Biochemist: A tryptophan on one of the target's helices stands out at this site, with several glutamates nearby. The target is a bacterial DUF6883 domain-containing protein, possibly just one domain of it: MPNASEAEVPEAKIVRYLLNPNHRSGKSKAQFFLRHGFRSEEWAKLATALLQHASENEVTRREPTPLGERFVIDGLIALADGSTAMLRVVWFIETGETIARLATAYPVRSKRTTQ

The starting binder is a nanobody, numbered sequentially along the chain: EVQLQASGGGLVQAGGSLRLSCAASGSTSGIWTMAWYRQSPGKERELVAKSFLASTSYADSVKGRFTISNDAAKNTVDLQMNSLKPEDTAVYYCNAQVADKTVRLSDPIEVWGQGTQVTVSS

This is the structural model for those sequences.
Amino acid sequence: MPNASEAEVPEAKIVRYLLNPNHRSGKSKAQFFLRHGFRSEEWAKLATALLQHASENEVTRREPTPLGERFVIDGLIALADGSTAMLRVVWFIETGETIARLATAYPVRSKRTTQ
Amino acid sequence: EVQLQASGGGLVQAGGSLRLSCAASGSTSGIWTMAWYRQSPGKERELVAKSFLASTSYADSVKGRFTISNDAAKNTVDLQMNSLKPEDTAVYYCNAQVADKTVRLSDPIEVWGQGTQVTVSS
Repeated sequence: MPNASEAEVPEAKIVRYLLNPNHRSGKSKAQFFLRHGFRSEEWAKLATALLQHASENEVTRREPTPLGERFVIDGLIALADGSTAMLRVVWFIETGETIARLATAYPVRSKRTTQ
Repeated sequence: EVQLQASGGGLVQAGGSLRLSCAASGSTSGIWTMAWYRQSPGKERELVAKSFLASTSYADSVKGRFTISNDAAKNTVDLQMNSLKPEDTAVYYCNAQVADKTVRLSDPIEVWGQGTQVTVSS
């Protein structure tokens, strides 16, 4: 992801969306993070975990939109309860900007290895 | 806005134990990591132990002897120091990384507590 070290996660994205079990479109995402020990009273811990995930993993997919570009990053994340999940995190860079901002995050199925 | 209060330092014989405690107060919801550093005379301040979520990390010189632990309900981070050696003699500092309204890894706000002296006699 371009300029990953300057990526931003605002408090509002965490508190009002990813940790908000009453959010119209984010309820299941919030239930996941809350179930795994994240708390709104400690919002910066989730924000930082998502930023570290972006710095440690390659971009899986880039998706152009009329307003900018989405960067999809799939990778393992350590959760607040000590468990691990495969997490898809989506970042957005607005046309004309250089700073990625968090769009969404949610668990995805780990790829099963068959031998 | 965030204040850190460290305690628990003192004089101890080699092989002994001490427990340092750091209490955070103020706007603590923005804290995302807490750590202990130390500084001996004539040396640079060094990271001793760091706590982030369920993850901990340690300087090689203290692994197996020191344990960092969090208590989120009390907003404290403790450092249990066992099997102390004279080379552990230093001023120990508590540190927190804090966000205001936005987290950006390249420019964290850092807060430091007052140091607490640990002296290990041979």

Structural biologist: All the structures and outcomes here are computed, and none is measured. The nanobody's CDR3 runs along the target's S5 to E11 stretch, while CDR1 and CDR2 meet the helix carrying that tryptophan, W43.

Biochemist: The first trial makes D100P and V103S in CDR3. D100 grazes target E11 and W43. V103 has a backbone hydrogen bond with target V9 and packs against W43, A44, A47 and L51.

Structural biologist: The pair is predicted to be advantageous, and both mutations are kept. S103 retains the backbone bond but packs only against W43, which P100 brushes. Proline may stiffen the loop while removing an acid near E11, though neither mutation is isolated.

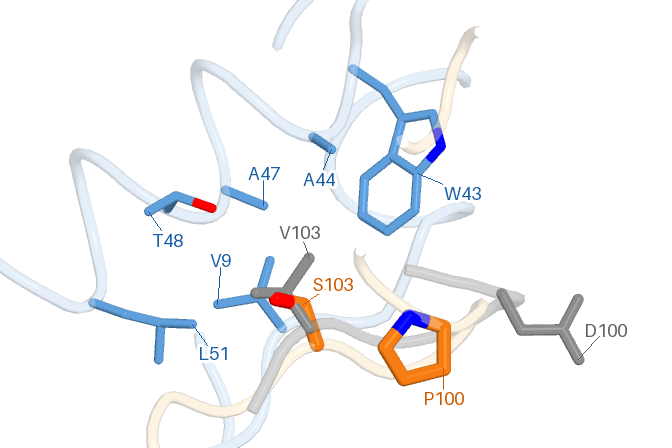
V103S and D100P near target V9, W43 and L51, with old side chains gray, new ones orange and target residues blue. In every panel, a dashed line is a polar contact in that particular model; some don't hold up in repeat predictions, and the text doesn't count them.

Biochemist: What about adding G30Q and K101R? G30, in CDR1, skims target W43 and A44, and K101 bonds backbone to backbone with target E11.

Structural biologist: The modelled interface improves, making this the best design so far and the base for what follows. R101 keeps that bond and adds a salt bridge to E11. Q30 packs against W43 and binder S29 gains a hydrogen bond to it, while binder A99 and S103 lose their packing there. Either the charge pairing or the CDR1 contacts could be responsible.

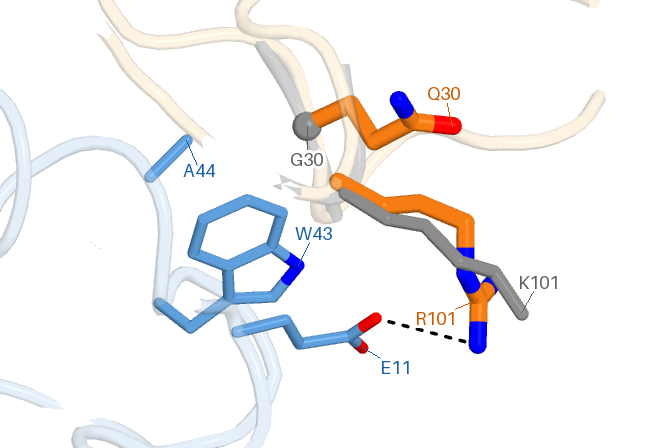
K101R and G30Q beside target E11, W43 and A44.

Biochemist: Then F52Y with Q97K? F52, in CDR2, rests on target T48 and A49; Q97 has no lasting target contact.

Structural biologist: They are predicted to be tolerated, with no gain, so neither is kept. Y52 hydrogen-bonds to the backbone of target K45 and A49, perhaps an even trade for the packing. K97 makes no steady contact.

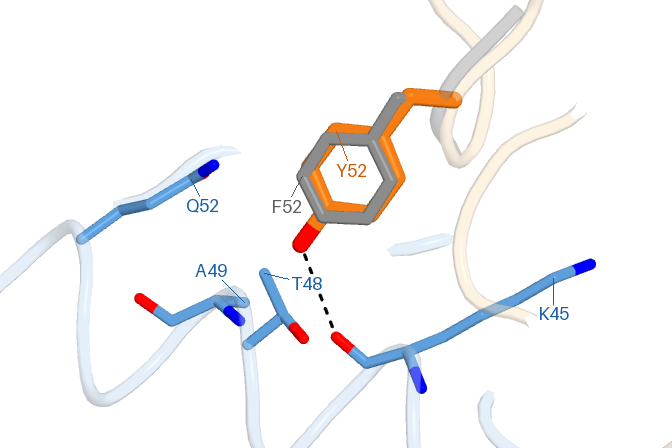
F52Y near target K45, T48, A49 and Q52.

Biochemist: And Q97K with T33V in CDR1? Neither old residue steadily touches the target.

Structural biologist: That ranks far lower. The new residues make no steady contact either, so contacts don't explain it. Since Q97K was tolerated alongside F52Y, suspicion falls on T33V.

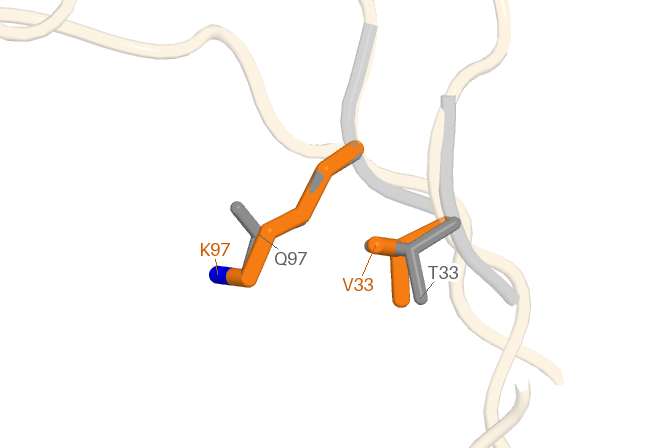
T33V and Q97K, with no target residue close enough to draw.

Biochemist: What of R104K and S106G? R104 packs against target E8 and forms a salt bridge with it. S106 hydrogen-bonds to target E6 and the backbone of S5.

Structural biologist: The calculation strongly disfavors them and cannot place the binder reliably. Lysine keeps the charge but lacks arginine's broad, flat tip, and glycine has no hydroxyl; either loss might matter.

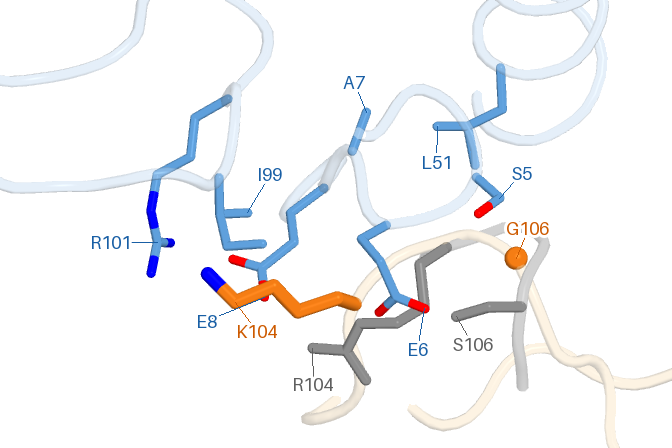
R104K and S106G laid onto the earlier pose, near target S5, E6 and E8.

Biochemist: Next come S103N and L105V. S103 pairs with the backbone of target V9; L105 pairs with that of S5 and lies against target L51 and Q52.

Structural biologist: This ranks much worse, with an uncertain pose. Asparagine may crowd position 103, or the shorter valine may fall short of the helix.

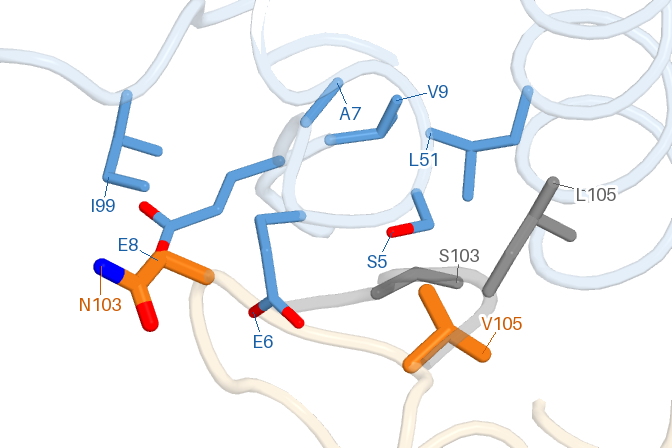
L105V and S103N laid onto the earlier pose, near target S5, V9 and L51.

Biochemist: How about F52Y with S57D in CDR2? F52 sits on target T48 and A49, and S57 has no stable contact.

Structural biologist: They are predicted to be highly damaging, and no dependable pose emerges. An added acid might suit this glutamate-rich site poorly, but the contacts offer no explanation.

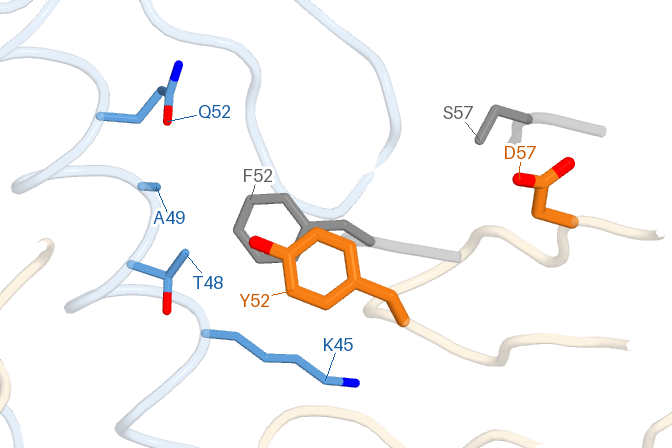
F52Y and S57D, with target K45, T48, A49 and Q52.

Biochemist: Suppose R104L and S106Y replace the residues holding target E8, S5 and E6?

Structural biologist: The design ranks far lower, its placement unresolved. Leucine cannot form a salt bridge, and tyrosine may be too large for serine's close hydrogen bonds.

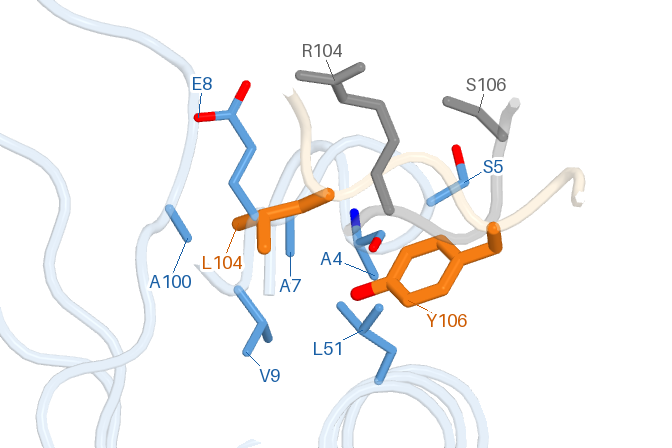
R104L and S106Y laid onto the earlier pose, near target S5, A7 and E8.

Biochemist: And T33V with F52Y? T33 has no steady partner, while F52 covers target T48 and A49.

Structural biologist: The modelled interface deteriorates sharply, although Y52 packs against and hydrogen-bonds to target Q52. Both T33V variants fare badly, whereas their partner mutations were tolerated together, so the threonine may support the binder's own structure.

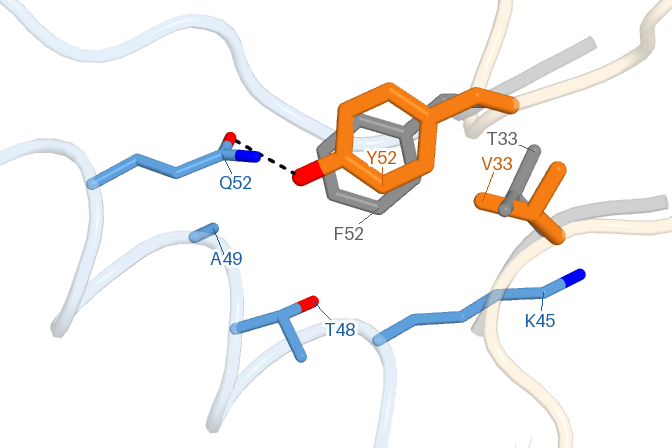
F52Y and T33V, with target T48, A49 and Q52.

Biochemist: What happens with T102Y and S106L? T102 leans on target E8, and S106 bonds to S5 and E6.

Structural biologist: They are heavily disfavored by the calculation, leaving no trustworthy pose. Leucine offers no side-chain hydrogen bond, though tyrosine's bulk could also contribute.

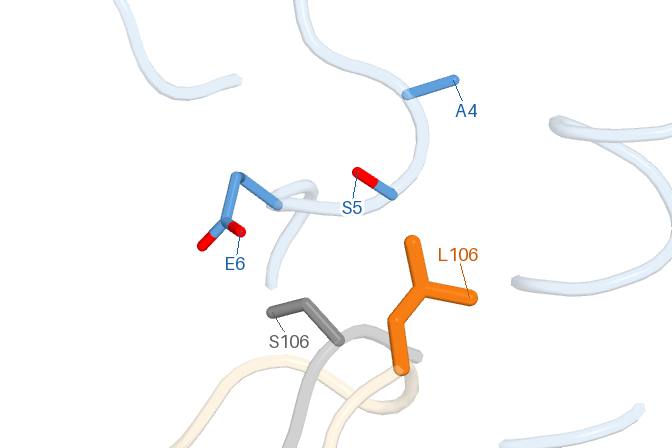
S106L laid onto the earlier pose, beside target A4, S5 and E6.

Biochemist: Now F52Y with P100A? F52 contacts target T48 and A49, and P100 only brushes W43.

Structural biologist: That ranks much worse. Y52 bonds to target Q52 and the A49 backbone, and A100 still brushes W43, but binder Q30 loses its packing there. Proline's rigidity may matter more than its contact.

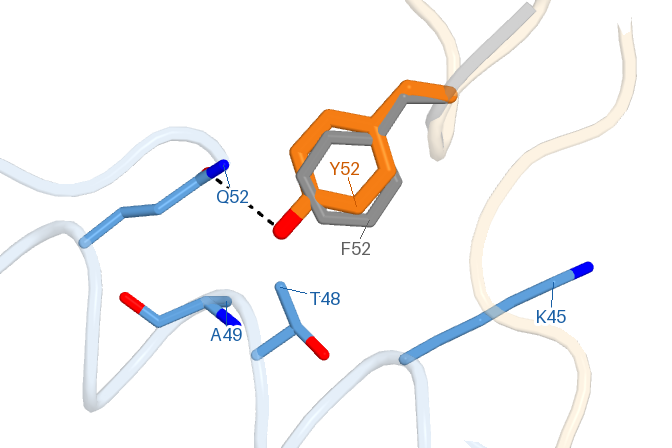
F52Y among target K45, T48, A49 and Q52.

Biochemist: And S29R with R104K? S29, in CDR1, touches target E41 and hydrogen-bonds to W43 and the A44 backbone. R104 pairs with target E8.

Structural biologist: The pair is predicted to be very damaging, and the pose is doubtful. Arginine may not fit serine's place despite the nearby acids, but R104K also appeared in an earlier poor variant.

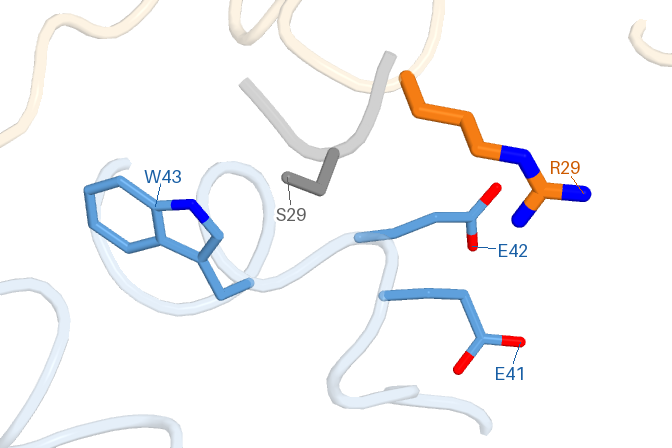
S29R beside target E41, E42 and W43.

Biochemist: What do F52L and R104Y do to the packing on target T48 and A49 and the salt bridge to E8?

Structural biologist: The variant ranks far lower, without a credible pose to inspect. It gives up an aromatic ring at 52 and the charge at 104, and either could be costly.

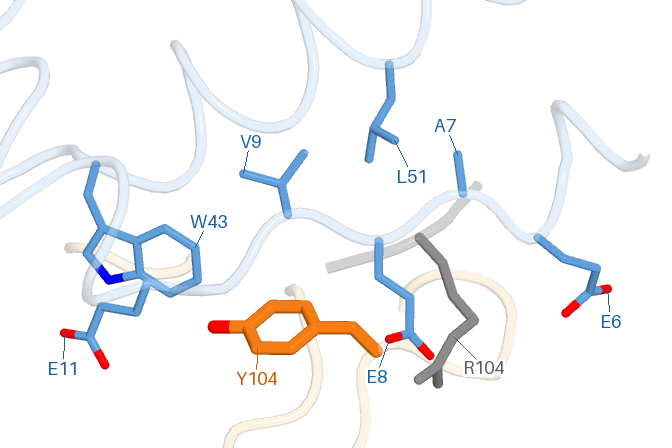
R104Y laid onto the earlier pose, near target E6, E8 and V9.

Biochemist: Then R101N and S103V? R101 has the salt bridge and backbone bond to target E11; S103 bonds to V9.

Structural biologist: The calculation strongly disfavors them and settles on no clear arrangement. Asparagine cannot pair charges with E11, although the returning valine may share the blame.

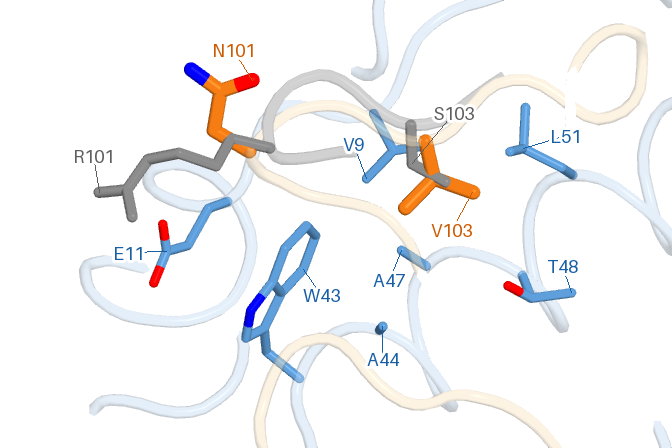
S103V and R101N near target V9, E11 and W43.

Biochemist: How about S103A and S106D, at the serines bonded to target V9 and to S5 and E6?

Structural biologist: They rank much worse, again with unreliable placement. Aspartate may repel E6, and alanine removes a hydroxyl, though S103's bond to V9 uses only backbone.

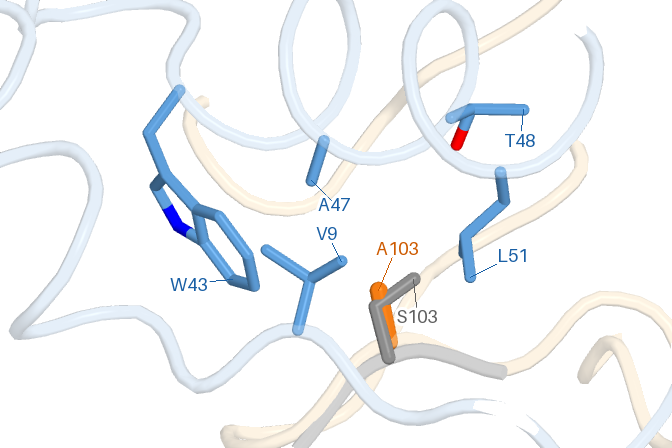
S103A near target V9, W43, A47 and L51.

Biochemist: And Q30G with S103V, both restoring starting residues? Q30 lies against target W43, and S103 pairs with V9.

Structural biologist: They are predicted to be severely damaging, with no convincing pose. Glycine forfeits the side-chain packing on W43. Yet the starting design accommodates both residues, so their effect probably depends on the surrounding CDR3.

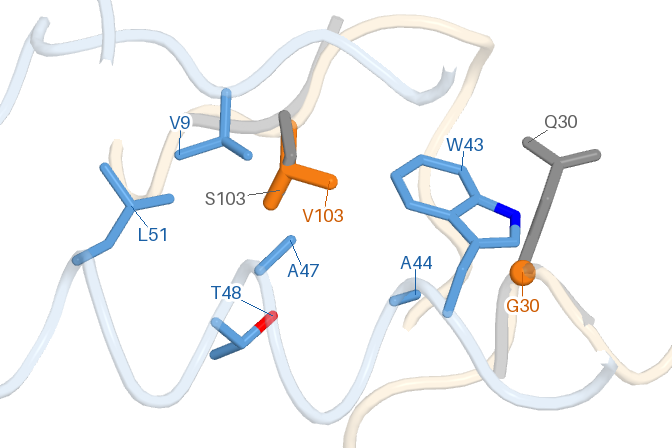
S103V and Q30G near target V9, W43 and A44.

Biochemist: Which design is best overall?

Structural biologist: The one from the second trial, carrying G30Q, D100P, K101R and V103S. It ranks far higher than the start, and its predicted interface is confident.

Its sequence is: EVQLQASGGGLVQAGGSLRLSCAASGSTSQIWTMAWYRQSPGKERELVAKSFLASTSYADSVKGRFTISNDAAKNTVDLQMNSLKPEDTAVYYCNAQVAPRTSRLSDPIEVWGQGTQVTVSS

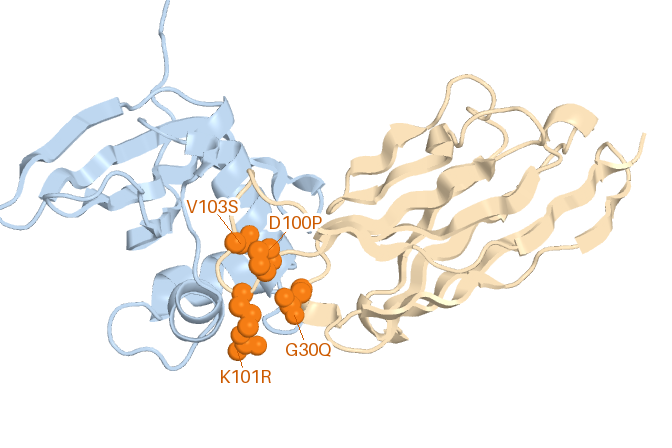
The final complex, target pale blue and binder pale orange, with side chains that differ from the start as orange spheres.

Biochemist: So what does this target want from a binder?

Structural biologist: The predictions favor a CDR3 that pairs its backbone with target S5, V9 and E11. Binder R101 and R104 answer the acids E11 and E8, serines fit at 103 and 106, and L105 covers target L51 and Q52, with P100 probably bracing the loop. Small, polar S29 and the longer Q30 engage target W43. Binder W32 and F52 lay aromatic rings on the helix around T48, and L53 meets target F38, K45 and A80.

They disfavor variants that replace either arginine, change serine 29, 103 or 106, put valine at 33 or an acid at 57, and tyrosine at 52 brings no predicted gain. Because the mutations come in pairs, each preference for a single position remains an inference.